# Substitutions at a nanobody interface with ClpS

## The helical site

A protein surface that mixes exposed hydrophobic groups with charges poses a double problem: a binder must cover the former while offering the latter either partners or access to water. The target here, the Clp protease adaptor ClpS from Flavobacteriales, presents such a surface, with aromatic, aliphatic and polar side chains close together on its helices.

Target sequence: MSMNPEIDVLEEVLTVEETVDKKDLIVFNDDVNSFDHVINSLIKVCKHKPIQAEQCTFIVHYKGKCQVKRGDYEQLEPMCVALHDRGISAEIQ

Starting nanobody (VHH): DVQLQASGGGSVQAGGSLRLSCVASQNIVGTVVMGWYRQVPGSQRERVALILEDRTVYAGSVEGRFTISRDNAKNSIYLQMNNLKPEDSAVYYCRASLEEYYWGQGTQVTVSS

Co-folded model of the target and the binder:
């Protein structure tokens, strides 16, 4: 039976990383942005493929909001800022 | 790859109607955004109408006159164009939004005064 505290700590660190809460980047409908502007912004900022960007934009339009990306805060924050810079309402939740 | 075939264009006098059809080579109608675009020479293609399931979006210039619809069994979408105006004259293209955009070949619509 081998007891290696460095290996045990590494396994716990990996487990913690696997259970770290993921956040969601949410885009909200507003009355200002055109359908095409939202689509193009999702493609450019969030790296959506056309299928994802257009479906999300439909959902934003008809349901008021859509999750556009899931990830850790450090990944999502620059995307959220970039969407805000484009006049798009977005939050990390 | 998806192939889209548009048809139903033609010549009509102002106030008339036309119905465009677009048939997809794969069973995608009702699962992805599809729609109609139009282009006059020297301009960019402009969005006319989009459909996803039963939800639709129209360009302001055609709202109330054009209706996009779908028939999943025929793997097709349609554009019913009523009260046509000379400014509706263009080549009309259907498009499907998958991992890439897939375009049909255009069908010419010509509306005379």
């Amino acid at each position: 039976m081998s007891m290696n505290p460095e290996i045990d700590v590494l396994e716990e660190v990996l487990t913690v990383e696997e259970t770290v809460d993921k956040k969601d980047l949410i885009v909200f409908n507003d009355d200002v942005n055109s359908f095409d502007h939202v689509i193009n912004s999702l493609i450019k900022v969030c790296k959506h493929k056309p299928i994802q960007a257009e479906q999300c934009t439909f959902i934003v339009h008809y349901k008021g909001k859509c999750q556009v990306k899931r990830g850790d805060y450090e990944q999502l924050e620059p995307m959220c800022v970039a969407l805000h810079d484009r006049g798009i309402s977005a939050e990390i939740q | 790859d998806v192939q889209l075939q548009a048809s139903g264009g033609g010549s009509v006098q102002a106030g008339g109607s036309l119905r465009l059809s677009c048939v997809a080579s794969q069973n995608i109608v009702g699962t992805v955004v599809m729609g109609w675009y139009r282009q006059v020479p020297g301009s960019q293609r402009e969005r006319v109408a989009l459909i996803l399931e039963d939800r639709t979006v129209y360009a302001g210039s055609v709202e109330g006159r054009f209706t996009i619809s779908r028939d999943n069994a025929k793997n097709s979408i349609y554009l019913q164009m009523n009260n046509l105006k000379p400014e509706d004259s263009a080549v009309y293209y259907c498009r499907a939004s998958l991992e890439e955009y897939y375009w049909g070949q255009g069908t010419q619509v010509t509306v005379s005064s």

All structures are computed, and every statement about binding rests on a prediction of the interface, not on a measurement. Numbering is sequential along each chain and follows no antibody scheme. Each mutant is made from the best design so far, called the parent, and is compared with it. All substitutions are in the binder, and target residues are identified as such.

## The aromatic patch and the surroundings of target E54

The first mutant combines R55M in CDR2 with R95K in CDR3 and is expected to be a stronger binder than the starting design. Binder R55 lies against target F58 and Y62, but its positive charge is close to target K63. Methionine keeps the aromatic contacts and plausibly relieves that repulsion, while K95 preserves the salt bridge to target E54. Elsewhere, binder R47 gains packing against target D36, and binder Y101 loses its packing against target E54. Neither substitution can be credited alone, and both are carried forward.

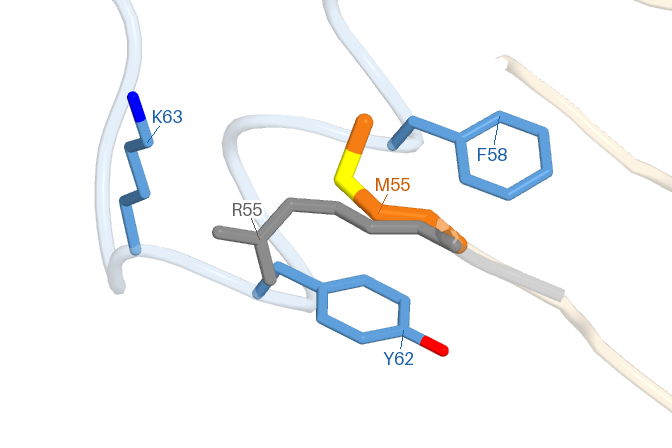
R55M beside target F58, Y62 and K63, with the old side chain in gray, the new one in orange and target residues in blue. Each close-up shows one of several predicted models, with close polar atoms joined by dashes; the discussion ignores those that don't recur across predictions.

S97G, in CDR3, is predicted to be deleterious. The serine rests against target P50 and E54 and hydrogen-bonds to the latter, whereas glycine only grazes target I51. Losing a small polar partner for the carboxylate is a likely cause, perhaps along with added loop flexibility. The parent keeps S97.

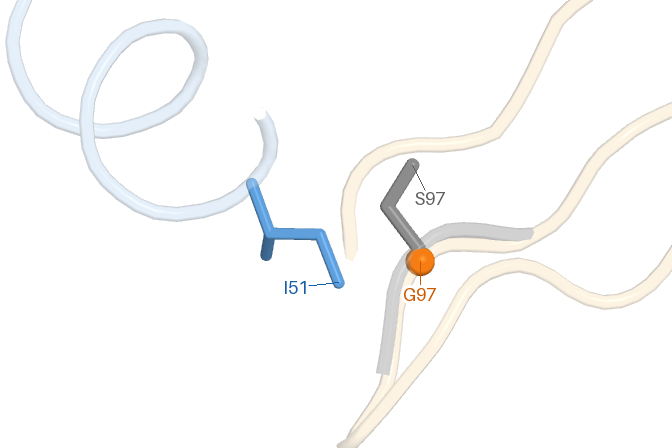
S97G near target I51, with the old binder laid onto the new pose.

With V33I in CDR1 and Y101S in CDR3, the nanobody is expected to be a much weaker binder. In the parent, V33 sits against target E54 and F58, while Y101 covers target P50 and hydrogen-bonds to target E54. The mutant cannot be placed reliably on the target and is dropped. Crowding by isoleucine, loss of the tyrosine ring, or both could be responsible.

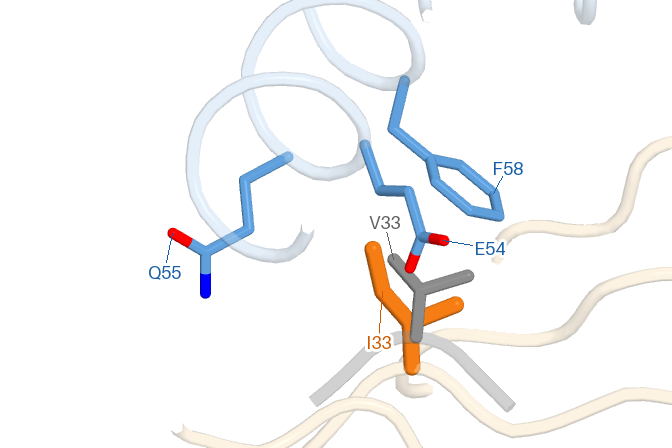
V33I with target E54, Q55 and F58.

The pairing of G30S in CDR1 with E100Q in CDR3 is predicted to be neutral. Position 30 makes no lasting contact as glycine or serine, and position 100 only brushes target P50 as acid or amide. Both appear peripheral, and neither substitution is kept.

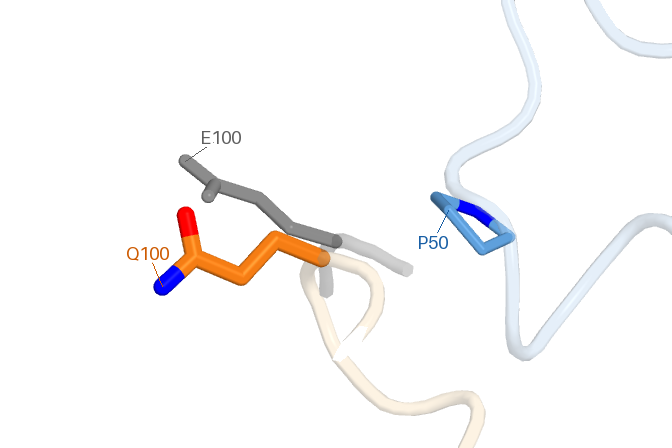
E100Q beside target P50.

V33F together with E100Y is predicted to be strongly deleterious. No dependable binding geometry emerges, so the new contacts are unknown. A phenyl ring may not fit where valine meets target E54 and F58, although an effect of the new tyrosine cannot be excluded. The parent is unchanged.

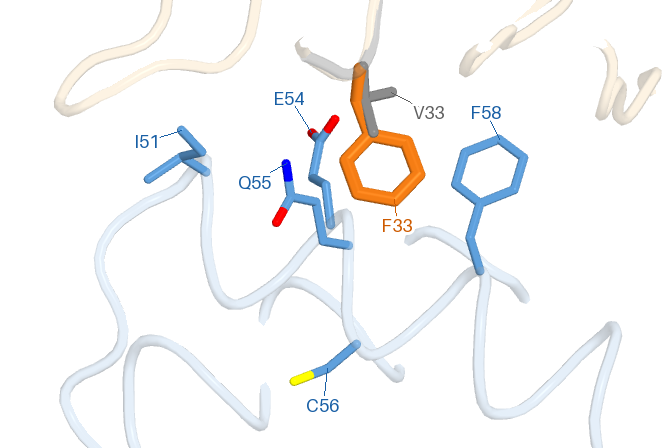
V33F laid onto the parent's pose, with target I51, E54, Q55, C56 and F58.

## CDR2 at target Q55 and F58, and CDR3 at target P50

The mutant carrying L52N in CDR2 and E99T in CDR3 is expected to be a much stronger binder. Leucine 52 lies against target Q55 and F58, but its side chain cannot hydrogen-bond. Asparagine keeps those contacts and adds a hydrogen bond to target Q55, which also gains a hydrogen bond from binder E53 and contact with binder V33. Hydrogen bonds from the binder T31 backbone to target Q55 and from binder Y101 to target E54 are lost. Because position 99 remains marginal, the reorganization around the glutamine is the likelier explanation, though the substitutions are not separated. This mutant becomes the parent.

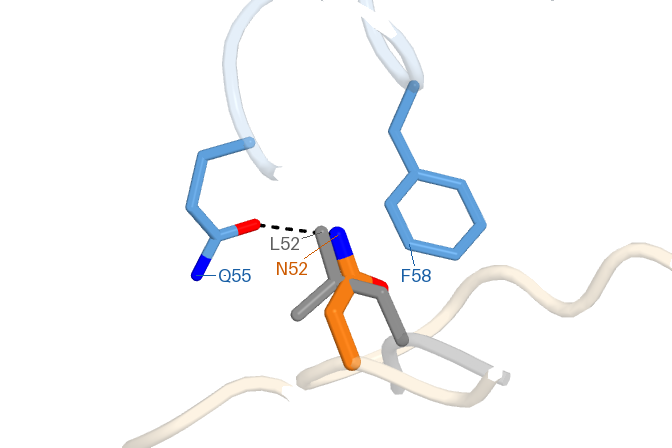
L52N with target Q55 and F58.

Combining I51S in the binder's CDR2 with S97A is predicted to be deleterious. Binder position 51 hardly reaches target F58 in either form. Alanine 97 still meets target P50 but cannot make serine's hydrogen bond to target E54. Binder Y101 regains its bond to that glutamate, while binder E53 loses its bond to target Q55. The missing hydroxyl may matter, as may poorer support for CDR2 without the isoleucine. Neither substitution is retained.

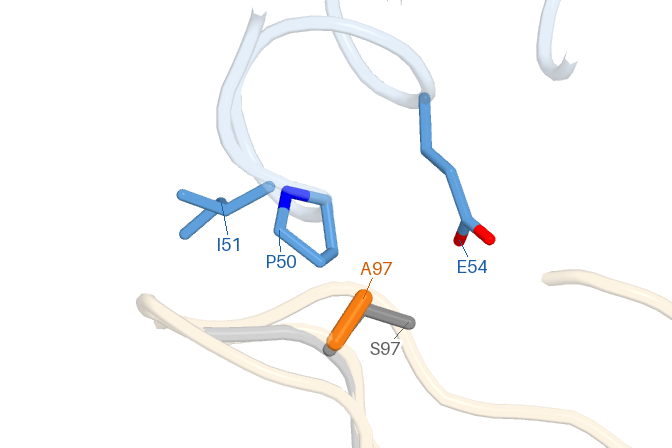
S97A with target P50, I51 and E54.

L50H in CDR2 and Y101I give a mutant that is expected to be a far weaker binder. The parent's L50 lies against target F35 and F58, and its Y101 against target I43 and P50. The mutant has no well-defined placement and is discarded. Histidine is probably too polar for the phenylalanine patch, and isoleucine may lack tyrosine's reach, but their effects cannot be separated.

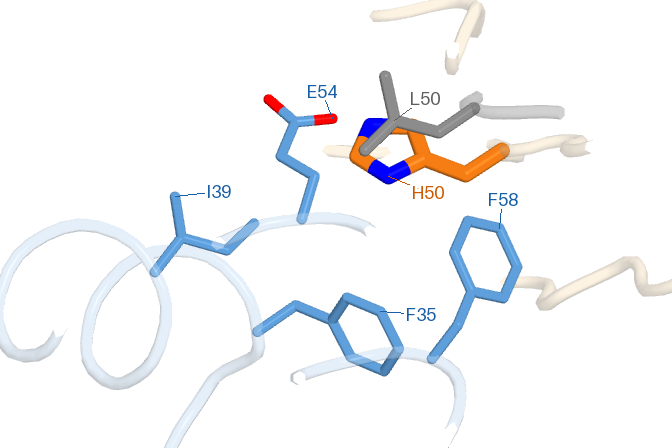
L50H with target F35, I39, E54 and F58.

On its own, E100Q is predicted to be neutral. Both side chains make only glancing contact with target P50, which suggests that the charge contributes little. The parent keeps E100.

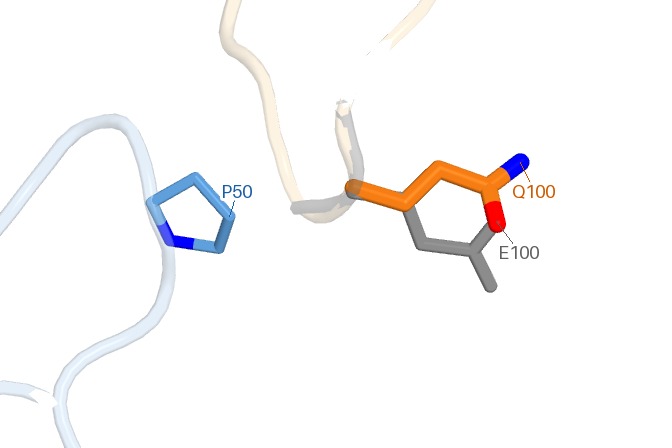
E100Q near target P50.

V57P, in CDR2, is predicted to be strongly deleterious. Proline contacts target F35 and F58 as valine does, but the binder shifts. Binder D54 and M55 gain contacts with target Y62 and H61, respectively, while binder V32 leaves target I51, and target Q55 loses its contact with binder V33 and its hydrogen bond to binder N52. Proline restricts the backbone and lacks an amide hydrogen, so it may distort CDR2. Valine stays.

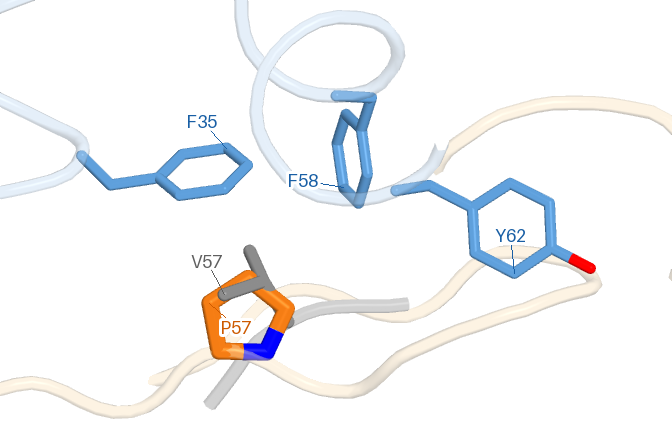
V57P with target F35, F58 and Y62.

The CDR3 mutant L98P is expected to be a much weaker binder. L98 makes a main-chain hydrogen bond with the backbone of target I51, and with proline no reliable complex is modelled. Proline may remove the donor for that bond or bend the loop out of register. It is not adopted.

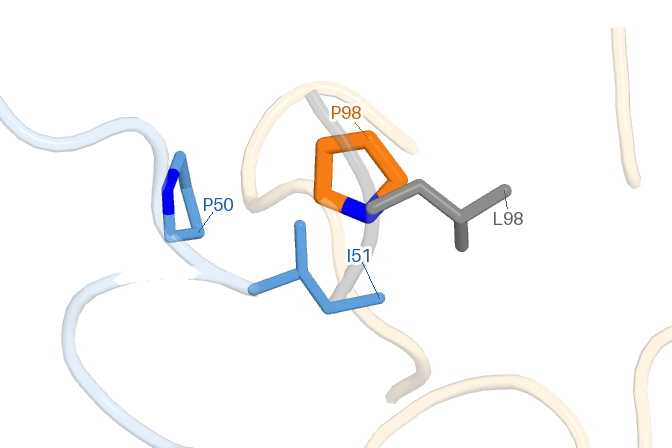
L98P laid onto the parent's pose, with target P50 and I51.

## The polar rim and adjoining contacts

E53R, a charge reversal in CDR2, is predicted to be deleterious. Glutamate accepts a hydrogen bond from target Q55, whereas arginine finds no stable partner. The lost bond may contribute, but so may a poor fit of the bulky guanidinium group in the loop. E53 is retained.

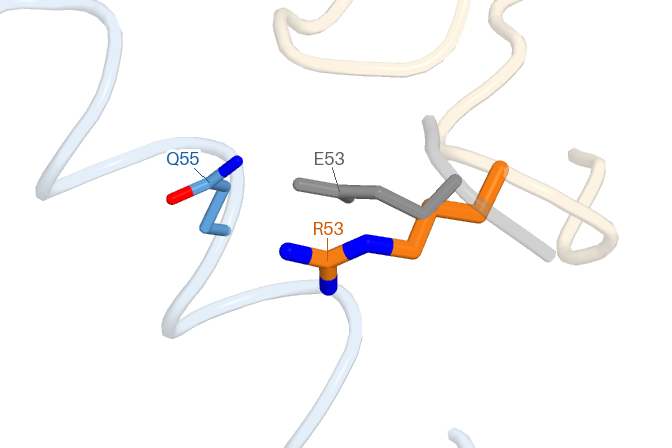
E53R near target Q55.

With T99D in CDR3, the nanobody is expected to be a stronger binder. Threonine and aspartate both only skim target K49 and P50, so the contacts do not explain the gain. Attraction to the lysine is possible, but the earlier glutamate here was also acidic, so side-chain length or loop conformation may matter as well. D99 enters the parent.

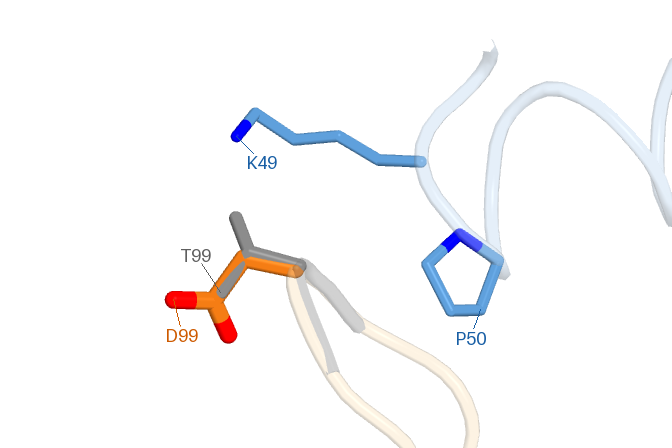
T99D with target K49 and P50.

The combination of T56V in CDR2 and Y101F is predicted to be deleterious. Valine keeps the backbone hydrogen bond to target Y62, and phenylalanine keeps the contacts with target I43 and P50. Each substitution removes a hydroxyl, yet the local contacts reveal no cause. The visible loss lies elsewhere, in the bond between binder E53 and target Q55. The parent stands.

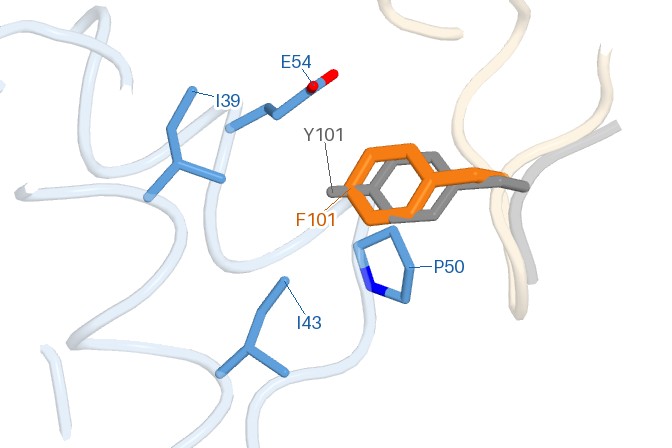
Y101F with target I39, I43, P50 and E54.

A mutant with E53K and E100Q is expected to bind about as well as the parent. Lysine gives up the hydrogen bond to target Q55, and position 100 stays at the fringe of target P50. That bond therefore appears dispensable here, and its loss alone is unlikely to explain the arginine result. Neither substitution is carried forward.

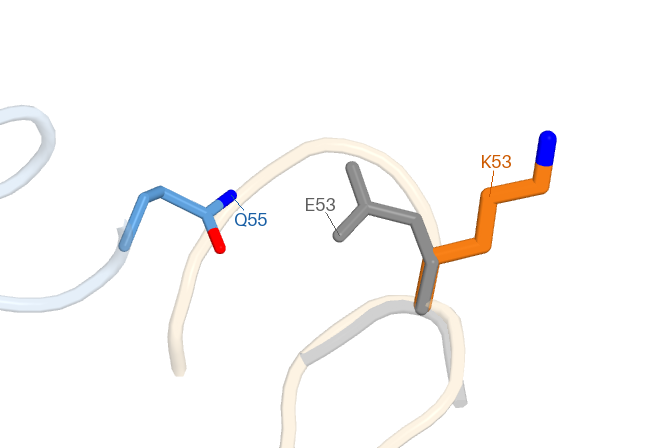
E53K near target Q55.

## The aromatic face and the CDR3 flank

V57I with S97G is predicted to be strongly deleterious. Isoleucine keeps the contacts with target F35 and F58 and reaches target T57 and H61, while binder R47 gains contacts with target F35, I39 and N40. In CDR3, however, glycine loses the hydrogen bond to target E54, binder L98 loses its backbone bond to target I51, and binder Y101 leaves target I43. The bond from binder E53 also disappears. The added contacts apparently cannot offset a loosened CDR3, consistent with S97G alone, though isoleucine may share the blame. The mutant is set aside.

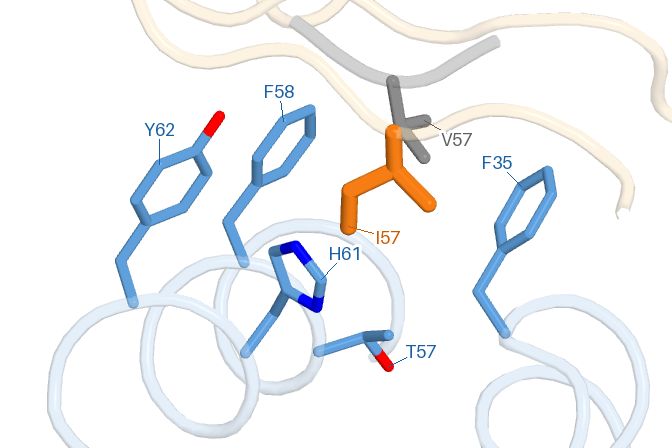
V57I with target F35, T57, F58, H61 and Y62.

Introducing both N52F and M55F is expected to make a much weaker binder. F52 still meets target Q55 and F58, and F55 still meets target F58 and Y62. However, target Q55 loses its hydrogen bonds to binder positions 52 and 53, and binder V32 parts from target I51. The rings seem to add bulk at the expense of polar complementarity, and neither is kept.

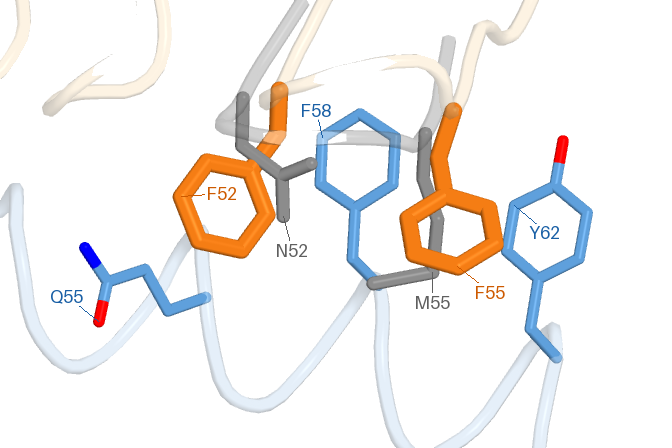
N52F and M55F with target Q55, F58 and Y62.

M55G paired with the reversion K95R is predicted to be strongly deleterious. Glycine scarcely reaches target F58 and Y62, which methionine covers, whereas arginine maintains the salt bridge to target E54. Binder V32, E53 and Y101 also lose contacts with target I51, Q55 and I43, respectively. Uncovering the aromatic patch is a plausible cause, although an effect of arginine is not excluded. The parent keeps M55 and K95.

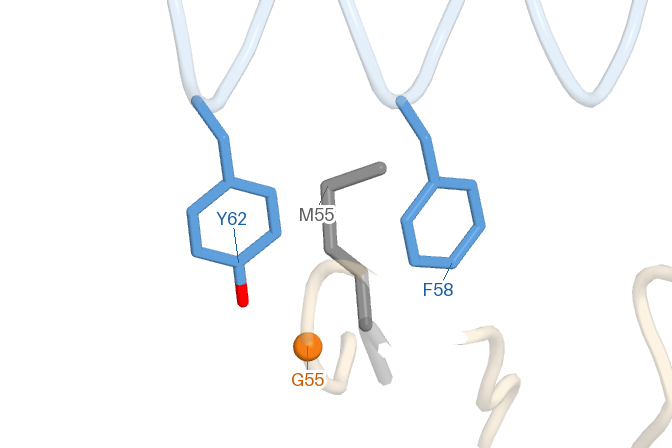
M55G with target F58 and Y62.

In the parent that carries D99, E100Q is predicted to be neutral. The faint contact with target P50 persists, and binder Y101 loses contact with target I43 without evident cost. The substitution is not adopted.

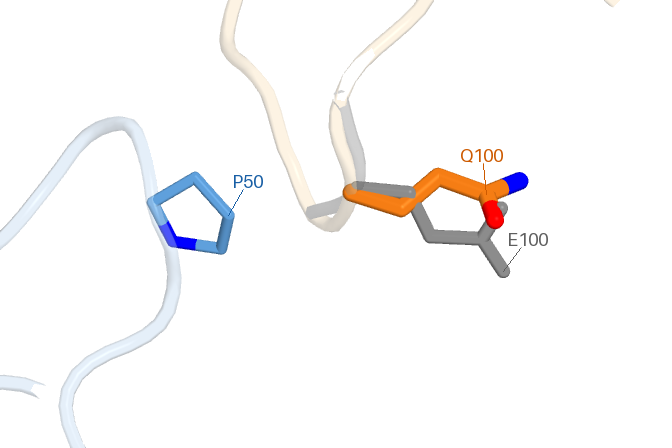
E100Q alongside target P50.

## The whole interface

The best design overall carries L52N, R55M, R95K and E99D, the last reached by way of threonine. It is expected to be a much stronger binder than the starting nanobody, and its interface is modelled with confidence.

Final sequence: DVQLQASGGGSVQAGGSLRLSCVASQNIVGTVVMGWYRQVPGSQRERVALINEDMTVYAGSVEGRFTISRDNAKNSIYLQMNNLKPEDSAVYYCKASLDEYYWGQGTQVTVSS

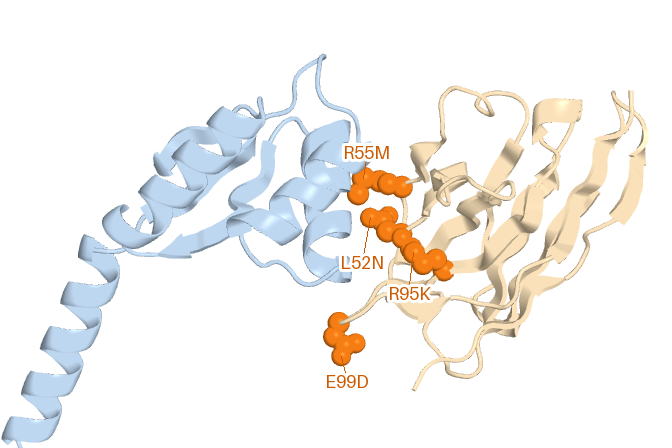
The final complex, with the target in pale blue, the binder in pale orange and side chains that differ from the start as orange spheres.

The predictions favor covering target F35, F58 and Y62 with nonaromatic hydrophobic side chains of moderate size, supplied by binder V33, L50, M55 and V57. Next to this patch they favor a small hydrogen-bonding residue, binder N52, facing target Q55. Target E54 is met by a cation at binder position 95 and the hydroxyl of binder S97, and target D36 by binder R47. Binder Y101 covers target I43 and P50, while the binder backbone at positions 56 and 98 bonds to target Y62 and I51. At the binder's rim, aspartate is preferred to threonine at 99, and position 100 accepts glutamate or glutamine.

The predictions disfavor proline at binder positions 57 and 98, glycine at 97 and arginine at 53. On the less direct evidence of paired substitutions, they also argue against enlarging V33, making L50 polar, removing the side chain at 55 or the ring at 101, and placing phenylalanines at 52 and 55. Overall, they favor hydrophobic cover that leaves the polar contacts with target E54 and Q55 and the CDR3 backbone pairing intact.